# Editing a minibinder against a Roseburia DUF5082 domain-containing protein

Target sequence: MSKTKKSSSGSKGSSTTKKSTTSTAEINQVKQQLNTVKSSLQLESSSLAPMEGTLNTLKELKTRLETAIDTLRNQKDGIEDKYTLDSGWRGDLYNASISASSALKTEYGNVCTNLGYDLDALCDEITRRENEIYNKNEYIGKLQSSWNSLCNWLEKHTN

Starting binder, 63 residues: MSKKKKKSKKSDTKEIVKYFKKRIKKYFKKIYKVIRKYFPGYDDLDSKLEKFEKFLDEILDKI

Folding the sequences together gives this model.
């Protein structure tokens, strides 16, 4: 029912008869291919929004991780002001204060370094997902071209 | 086959966020351990860790 009129390229489309060498089997095969391409276009196009949504979630995580690392660096730079006794104290307490603030500085530095490696891994995953979206858009473009070619073939060979 | 597709980008994204939540908690605990050892009574790190864990929980709820 629906295949007869709309597959004929519009309401009043050309009344052009198909060429004598084109069989009904060939026309039906192309109509089946058209339905397959349509289904693939719908499937691939519908998956893009979820992929972009999860990519945006990872980008938000990246921004927050960068901010957290910067915050830790700033805290590290202020450790002597916050956790070190005045140098006017007795020598043993001052030396213990320096050792303690040095240990804290070292641990902040180690954490910033390790979170930096984790940030690099996150950036790599973001890039991989951007490439996947790019490839899916390229494939959708190919499906659109196939759709146009099959529609043009049907118009030439039906009605 | 929606269950099998749990390896989808959404499922993988949730695992990535859980991984970072564990990593951040681990590293803040390391810093906290040094503070408790050398500066007893100078501890505001629990409040900062709690804020960051809340942020990660919010992200996990969005996925």
């Amino acid at each position: 029912m629906s295949k007869t009129k709309k597959s004929s390229s519009g309401s009043k489309g050309s009344s052009t008869t198909k060429k004598s060498t084109t069989s009904t089997a060939e026309i039906n095969q192309v109509k089946q291919q058209l339905n397959t391409v349509k289904s693939s276009l719908q499937l691939e196009s519908s998956s893009l929004a979820p992929m972009e949504g999860t990519l945006n979630t990872l980008k938000e995580l990246k921004t927050r991780l960068e901010t957290a690392i910067d915050t830790l660096r700033n805290q590290k730079d202020g450790i002597e002001d916050k956790y070190t006794l005045d140098s006017g104290w007795r020598g043993d307490l001052y030396n213990a204060s320096i050792s303690a603030s040095s240990a804290l500085k070292t641990e902040y530095g180690n954490v910033c370094t390790n979170l930096g490696y984790d940030l690099d891994a996150l950036c790599d995953e973001i890039t991989r997902r951007e490439n996947e979206i790019y490839n899916k858009n390229e494939y959708i473009g190919k499906l659109q071209s196939s759709w146009n070619s099959l529609c043009n073939w049907l118009e030439k060979h039906t009605n | 086959m929606s269950k099998k597709k749990k390896k989808s980008k959404k499922s993988d994204t949730k695992e990535i966020v859980k991984y970072f939540k564990k990593r951040i908690k681990k590293y803040f605990k390391k810093i906290y351990k040094v503070i408790r050892k050398y500066f007893p009574g100078y501890d505001d790190l629990d409040s900062k860790l709690e804020k960051f864990e809340k942020f990660l929980d919010e992200i996990l709820d969005k996925i």

The site lies along the helices of the target, a DUF5082 domain-containing protein from Roseburia. It is a strip of nonpolar side chains, including Leu58, Leu61, Leu72, Leu104, Val111 and Leu115, bordered by charged ones such as Arg64, Asp118 and Arg129. The binder lays two helices and their connecting loop against it. All structures and binding outcomes here are computed, not measured.

## Design 1

The edits are leucine in place of Ile31 and phenylalanine in place of Lys48. In the first helix, Ile31 rests on target Tyr108 and Val111; in the second, Lys48 only grazes target Gln75. With this pair, predicted binding gets better, and both edits are carried forward.

Leu31 keeps the old contacts and adds target Glu107, while Phe48 covers target Ala68, Thr71 and Leu72. Burying that largely nonpolar patch plausibly helps, though neither edit is tested alone.

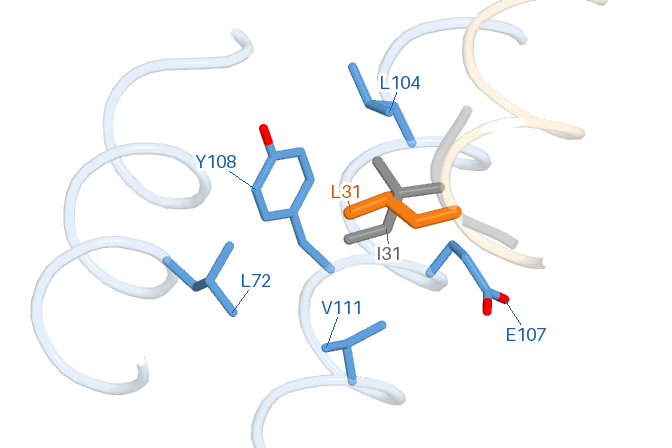
Leucine in place of Ile31 near target Glu107, Tyr108 and Val111, with the old side chain gray, the new one orange and target residues blue. The close-ups each come from a single predicted structure, whose polar contacts are dashed; the text follows the consensus of the predictions, so the two can differ.

## Design 2

Aspartate goes in place of Lys9, which now touches target Met51, and methionine in place of Phe20, which lies against target Leu61, Asp118 and Leu122. The prediction places this design above the best so far, and both edits stay.

Asp9 touches target Met51 and Thr54 but sits near the like charge of Glu132. Met20 retains only Leu61. These contacts do not explain the gain.

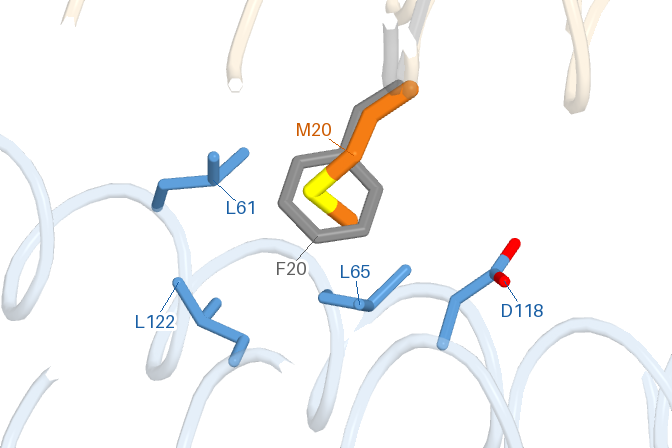
Methionine in place of Phe20, with target Leu61, Asp118 and Leu122.

## Design 3

The edit is serine in place of Tyr27, whose ring lies across target Val111, Asn114 and Leu115 and which hydrogen-bonds to Asp118. After it, the binder is predicted to bind more loosely, so tyrosine stays.

Ser27 touches target Val111 and hydrogen-bonds to Asn114, but cannot reach Leu115 or Asp118. The shorter reach may matter in this design.

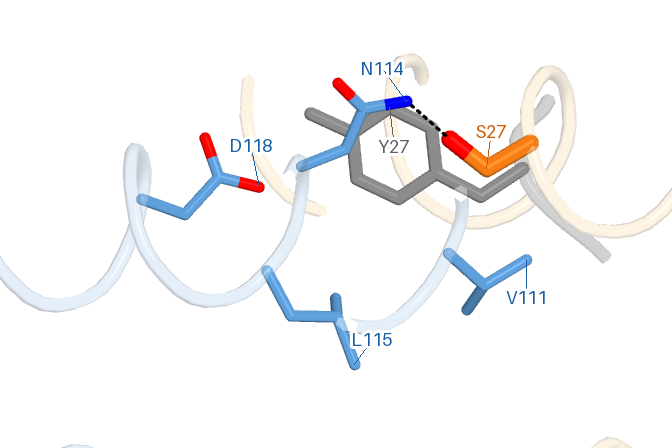
Serine in place of Tyr27, with target Val111, Asn114, Leu115 and Asp118.

## Design 4

This design has lysine in place of Leu31, which sits on target Glu107, Tyr108 and Val111, and methionine in place of loop residue Phe39, which meets target Tyr83, Ala100 and Leu104. If both edits are made, the binder is expected to bind far worse. Neither is kept.

No reliable placement on the target emerges. Burying a charge at position 31 could be costly, but losing the loop's ring may also contribute.

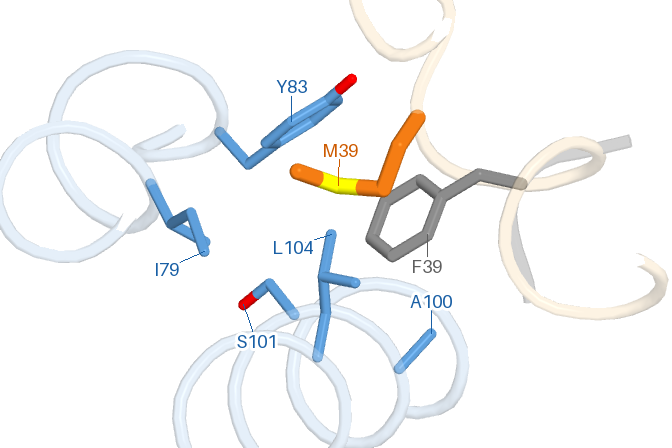
Methionine in place of Phe39, with target Tyr83, Ala100 and Leu104.

## Design 5

Aspartate goes in place of Tyr27, the partner of target Leu115 and Asp118, and asparagine in place of Phe55, which leans on target Leu61 and Arg64. Following these edits, the modelled complex is less stable, and both are dropped.

Asp27 hydrogen-bonds to target Asn114 but approaches the negative Asp118. Asn55 hydrogen-bonds to target Arg64 and leaves Leu61. Charge repulsion or lost nonpolar cover could be responsible.

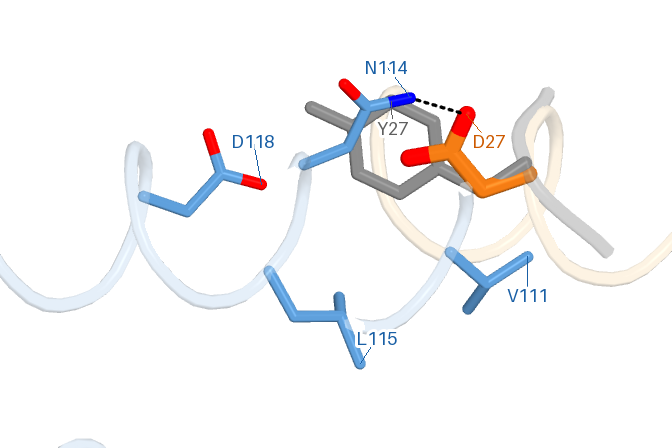
Aspartate in place of Tyr27, with target Val111, Asn114 and Asp118.

## Design 6

The edits are arginine in place of Leu31, beside target Tyr108 and Val111, and tyrosine in place of Phe48, over target Ala68, Thr71 and Leu72. The computed verdict is that they greatly weaken binding, and neither is kept.

The binder's position becomes uncertain. A positive charge at 31 is again suspect, although the added hydroxyl at 48 could also suit its patch poorly.

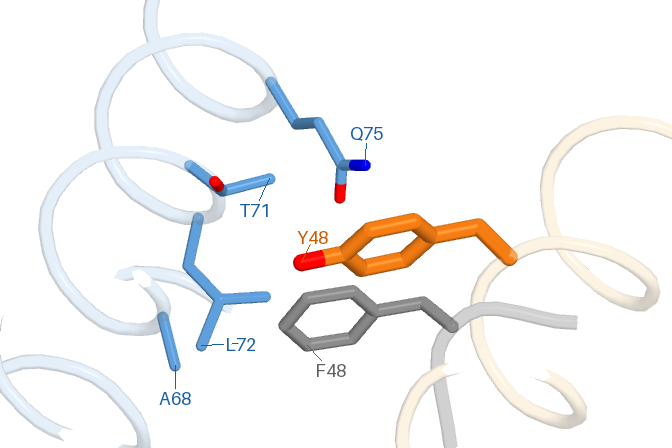
Tyrosine in place of Phe48, laid onto the earlier design's pose, with target Ala68, Thr71 and Leu72.

## Design 7

Aspartate goes in place of both Lys51 and Phe52 in the second helix. Lys51 brushes target Arg64, while Phe52 nestles against Arg64, Leu65 and Ala68. Here, predicted binding gets far worse, and the pair is discarded.

The binder shifts. Asp52 hydrogen-bonds to target Gln75 and forms a salt bridge with Lys82, which Asp51 grazes. These polar links apparently cannot replace the ring's nonpolar packing.

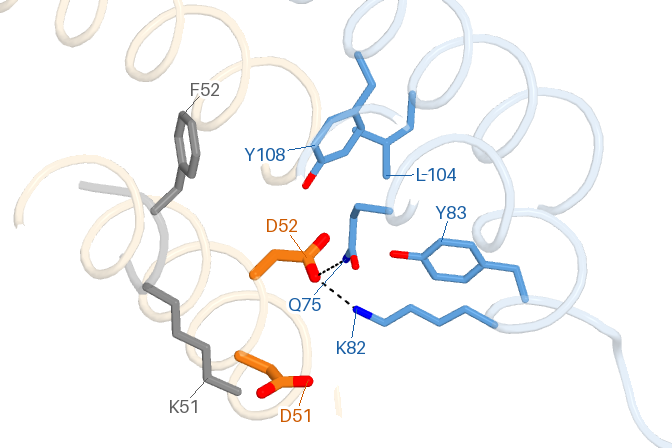
Aspartates in place of Lys51 and Phe52 near target Gln75 and Lys82, with the old binder laid onto the new pose.

## Design 8

This design puts asparagine in place of Leu31, next to target Tyr108 and Val111, and leucine in place of Tyr42, which touches target Tyr83 from the loop. The prediction places it far below the best design so far, so it is set aside.

No dependable structure of the complex results. Asparagine is uncharged, suggesting that polarity itself is unwelcome at 31, though each polar substitution there has come with a second edit.

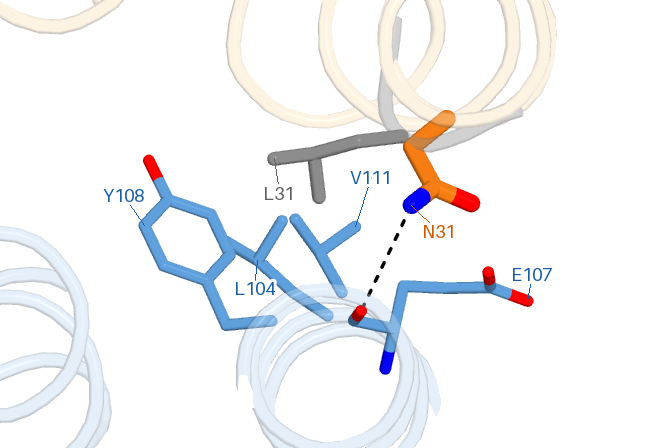
Asparagine in place of Leu31, with target Glu107, Tyr108 and Val111.

## Design 9

The edit is valine in place of Ile35, which touches target Leu104 late in the first helix. After it, the binder is predicted to bind much more tightly, and this becomes the best design so far.

Val35 holds target Leu104 and adds Tyr108. Binder Tyr38 gains target Leu104 and a backbone hydrogen bond to Tyr83, while binder Met20 reaches target Leu122. Some contacts lapse, including binder Tyr42's with target Tyr83. Removing a methyl group probably lets the helix settle more snugly.

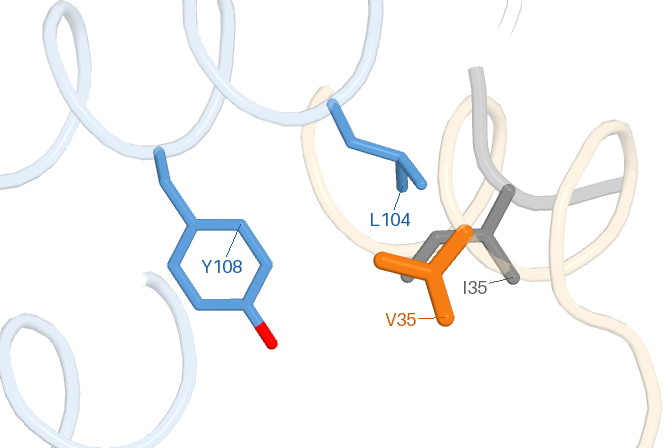
Valine in place of Ile35, with target Leu104 and Tyr108.

## Design 10

Aspartate goes in place of Tyr27, still spanning target Val111, Asn114, Leu115 and Asp118, and methionine in place of Leu60, which has no lasting target contact. If these edits are made, the binder is expected to bind about equally well. They are not carried forward.

Asp27 engages only target Asn114, and Met60 stays clear. Binder Thr13 gains a hydrogen bond to target Glu125, and binder Val17 and Ile59 reach target Leu61, perhaps compensating. The ring at 27 thus seems dispensable in some settings.

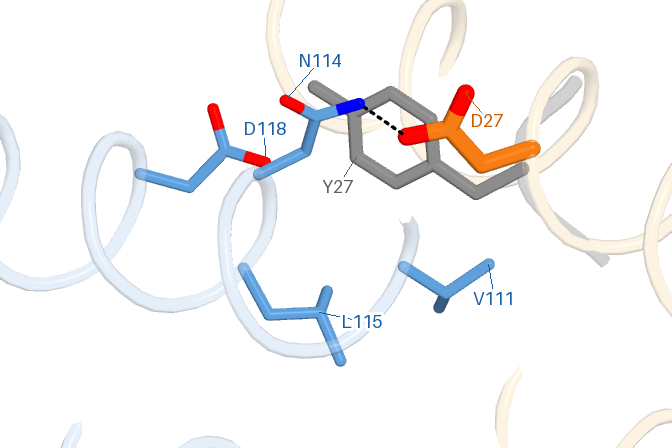
Aspartate in place of Tyr27, with target Asn114, Leu115 and Asp118.

## Design 11

Aspartate goes in place of Phe52, set against target Arg64, Leu65 and Ala68, and in place of Lys62, which forms a salt bridge with target Glu60. Following these edits, the modelled complex is much less stable, and both are dropped.

The binder moves, taking Asp52 to target Leu72, Gln75 and Tyr108. Asp62 merely skims target Arg64. Losing the ring and the salt bridge probably loosens the second helix's hold.

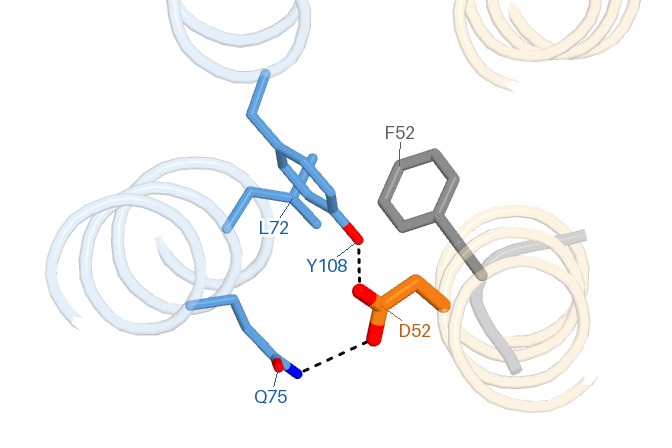
Aspartate in place of Phe52 near target Leu72, Gln75 and Tyr108, with the old binder laid onto the new pose.

## Design 12

The edits are glycine in place of Asp9 and phenylalanine in place of Leu56. Asp9 now touches target Met51, hydrogen-bonds to Thr54 and forms a salt bridge with Arg129; Leu56 grazes target Leu61. The calculation suggests that the pair greatly weakens binding, so neither stays.

Phe56 rests on target Leu61, but Gly9 scarcely meets Arg129. Glycine removes the polar links and favors helix fraying, which may outweigh the added packing.

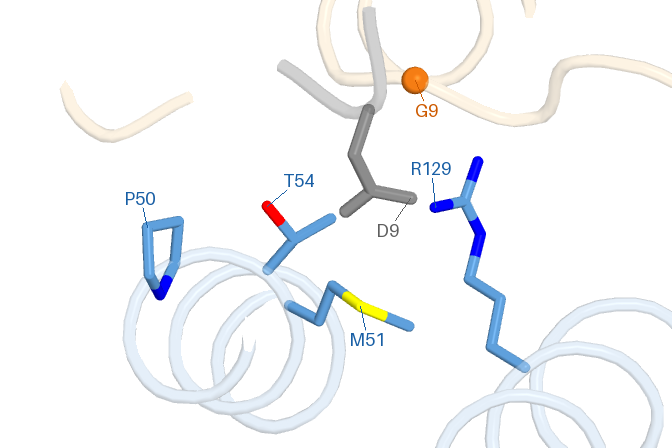
Glycine in place of Asp9, with target Met51, Thr54 and Arg129.

## Design 13

The edit is aspartate in place of Tyr42, which now lies against target Gln75 and Ile79. With this change, predicted binding gets far worse, and tyrosine is retained.

Asp42 forms a salt bridge with target Lys82 and a hydrogen bond to Tyr83, but binder Val35 loses target Leu104 and binder Met20 loses target Leu61 and Leu122. The ring probably helps seat the binder in a way that surface charge pairs cannot.

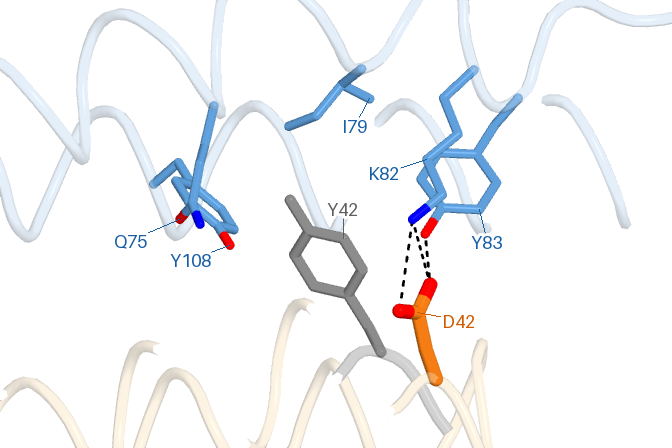
Aspartate in place of Tyr42, with target Gln75, Ile79, Lys82 and Tyr83.

## Design 14

This design combines aspartate in place of Phe52, the neighbor of target Arg64, Leu65 and Ala68, with methionine in place of Leu60, which makes no regular target contact. The prediction places it far below the best design so far, and it is discarded.

The binder finds no convincing position. Since Met60 was tolerated in design 10, Asp52 is the likelier cause, consistent with designs 7 and 11.

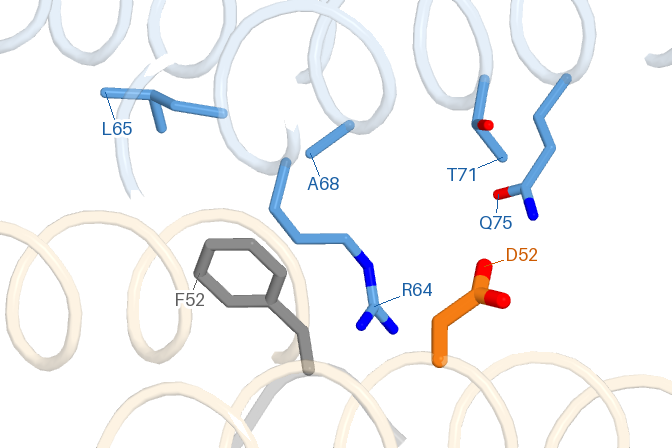
Aspartate in place of Phe52, laid onto the earlier design's pose, with target Arg64, Leu65 and Ala68.

## Design 15

Asparagine goes in place of both Asp9 and Thr13. Each touches target Thr54 and bonds to Arg129, and Thr13 also meets target Leu58. After these edits, the binder is predicted to bind much more loosely, so neither is kept.

Asn9 has no lasting contact. Asn13 keeps target Thr54 and the hydrogen bond to Arg129 but leaves Leu58. The missing charge, the missing methyl group or both could be responsible.

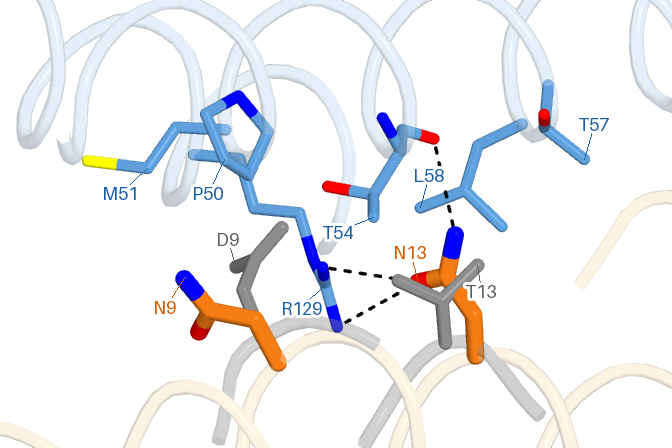
Asparagines in place of Asp9 and Thr13, with target Thr54, Leu58 and Arg129.

## Design 16

The edits are glutamate in place of Asp9, which links target Met51, Thr54 and Arg129, and glutamine in place of Leu56, at the edge of target Leu61. If they are made, the binder is expected to bind far worse. Both are dropped.

Glu9 preserves the salt bridge to target Arg129 and remains near Glu132, but loses Met51 and Thr54. Gln56 makes no consistent contact. Length may matter at 9 as well as charge, though glutamine could also disturb the binder's own packing.

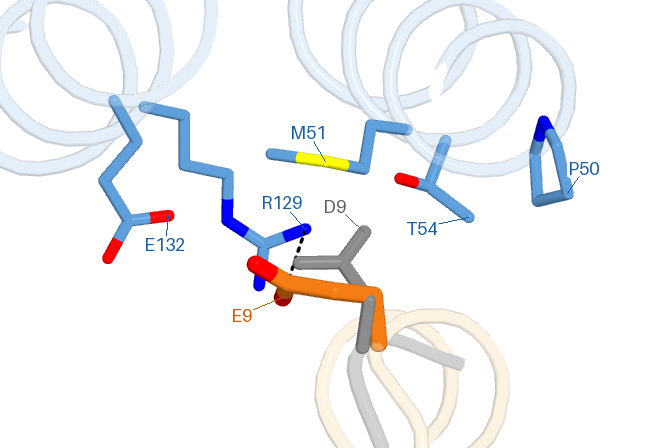
Glutamate in place of Asp9, with target Thr54, Arg129 and Glu132.

## Design 17

The edit is valine in place of Thr13, which sits on target Thr54 and Leu58 and hydrogen-bonds to Arg129. Following it, the modelled complex is much less stable, so threonine stays.

The similarly shaped Val13 keeps the packing but loses the hydrogen bond. Since Asn13 kept that bond and lost target Leu58, this position probably wants both threonine's hydroxyl and its methyl group.

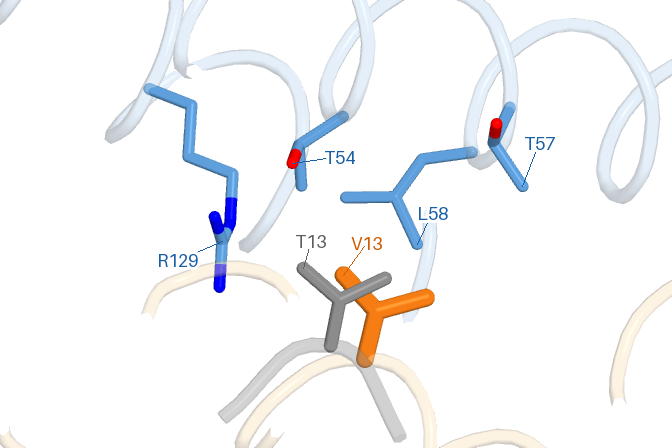
Valine in place of Thr13, with target Thr54, Leu58 and Arg129.

## Design 18

Leucine goes in place of Ile16, which touches target Glu125, and glutamate in place of Phe48, which covers target Ala68, Thr71 and Leu72. The computed expectation is that the pair weakens binding, and it is not kept.

Leu16 retains target Glu125. Glu48 keeps target Thr71 and forms a salt bridge with Arg64, but abandons Ala68 and Leu72. That lost nonpolar packing is the likelier cost.

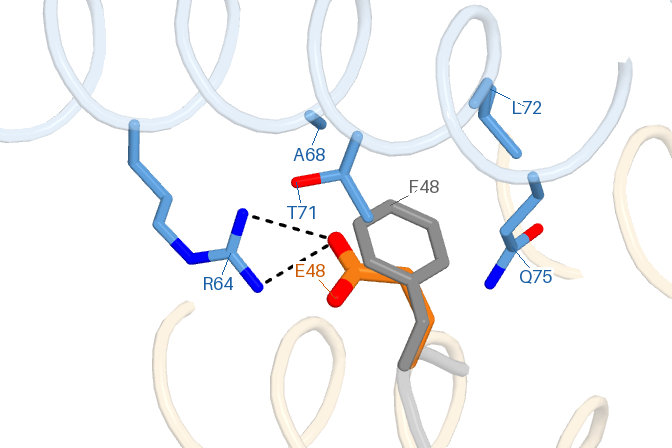
Glutamate in place of Phe48, with target Arg64, Ala68, Thr71 and Leu72.

## The best design overall

Design 9 is the best, carrying Asp9, Met20, Leu31, Val35 and Phe48. It is predicted to bind far better than the start, with a confidently modelled interface.

Final binder: MSKKKKKSDKSDTKEIVKYMKKRIKKYFKKLYKVVRKYFPGYDDLDSFLEKFEKFLDEILDKI

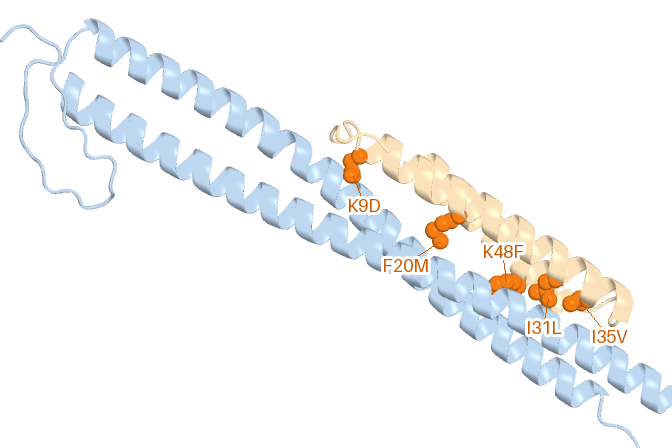
The final complex, with the target pale blue, the binder pale orange and side chains that differ from the start as orange spheres.

## What this target wants

The predictions favor nonpolar side chains along the target's central strip. On the binder's first helix, that means leucine at 31 against target Tyr108 and Val111, and a compact valine at 35 against target Leu104 and Tyr108. They favor rings in the loop and second helix: Tyr42 on target Ile79, Phe48 on target Ala68 and Leu72, and Phe52 on target Leu65 and Ala68. Binder Met20 and Phe55 cover target Leu61, while binder Tyr27 helps in some settings.

Near target Thr54 and Arg129, they favor short polar side chains: aspartate at binder position 9, and threonine at 13, which also reaches target Leu58. The evidence is most direct for positions 13, 35 and 42, each edited alone.

The predictions argue against polar or charged side chains at binder position 31, against removing the hydroxyl at 13, and against trading the rings at 42, 48 or 52 for acids, even when a new salt bridge forms.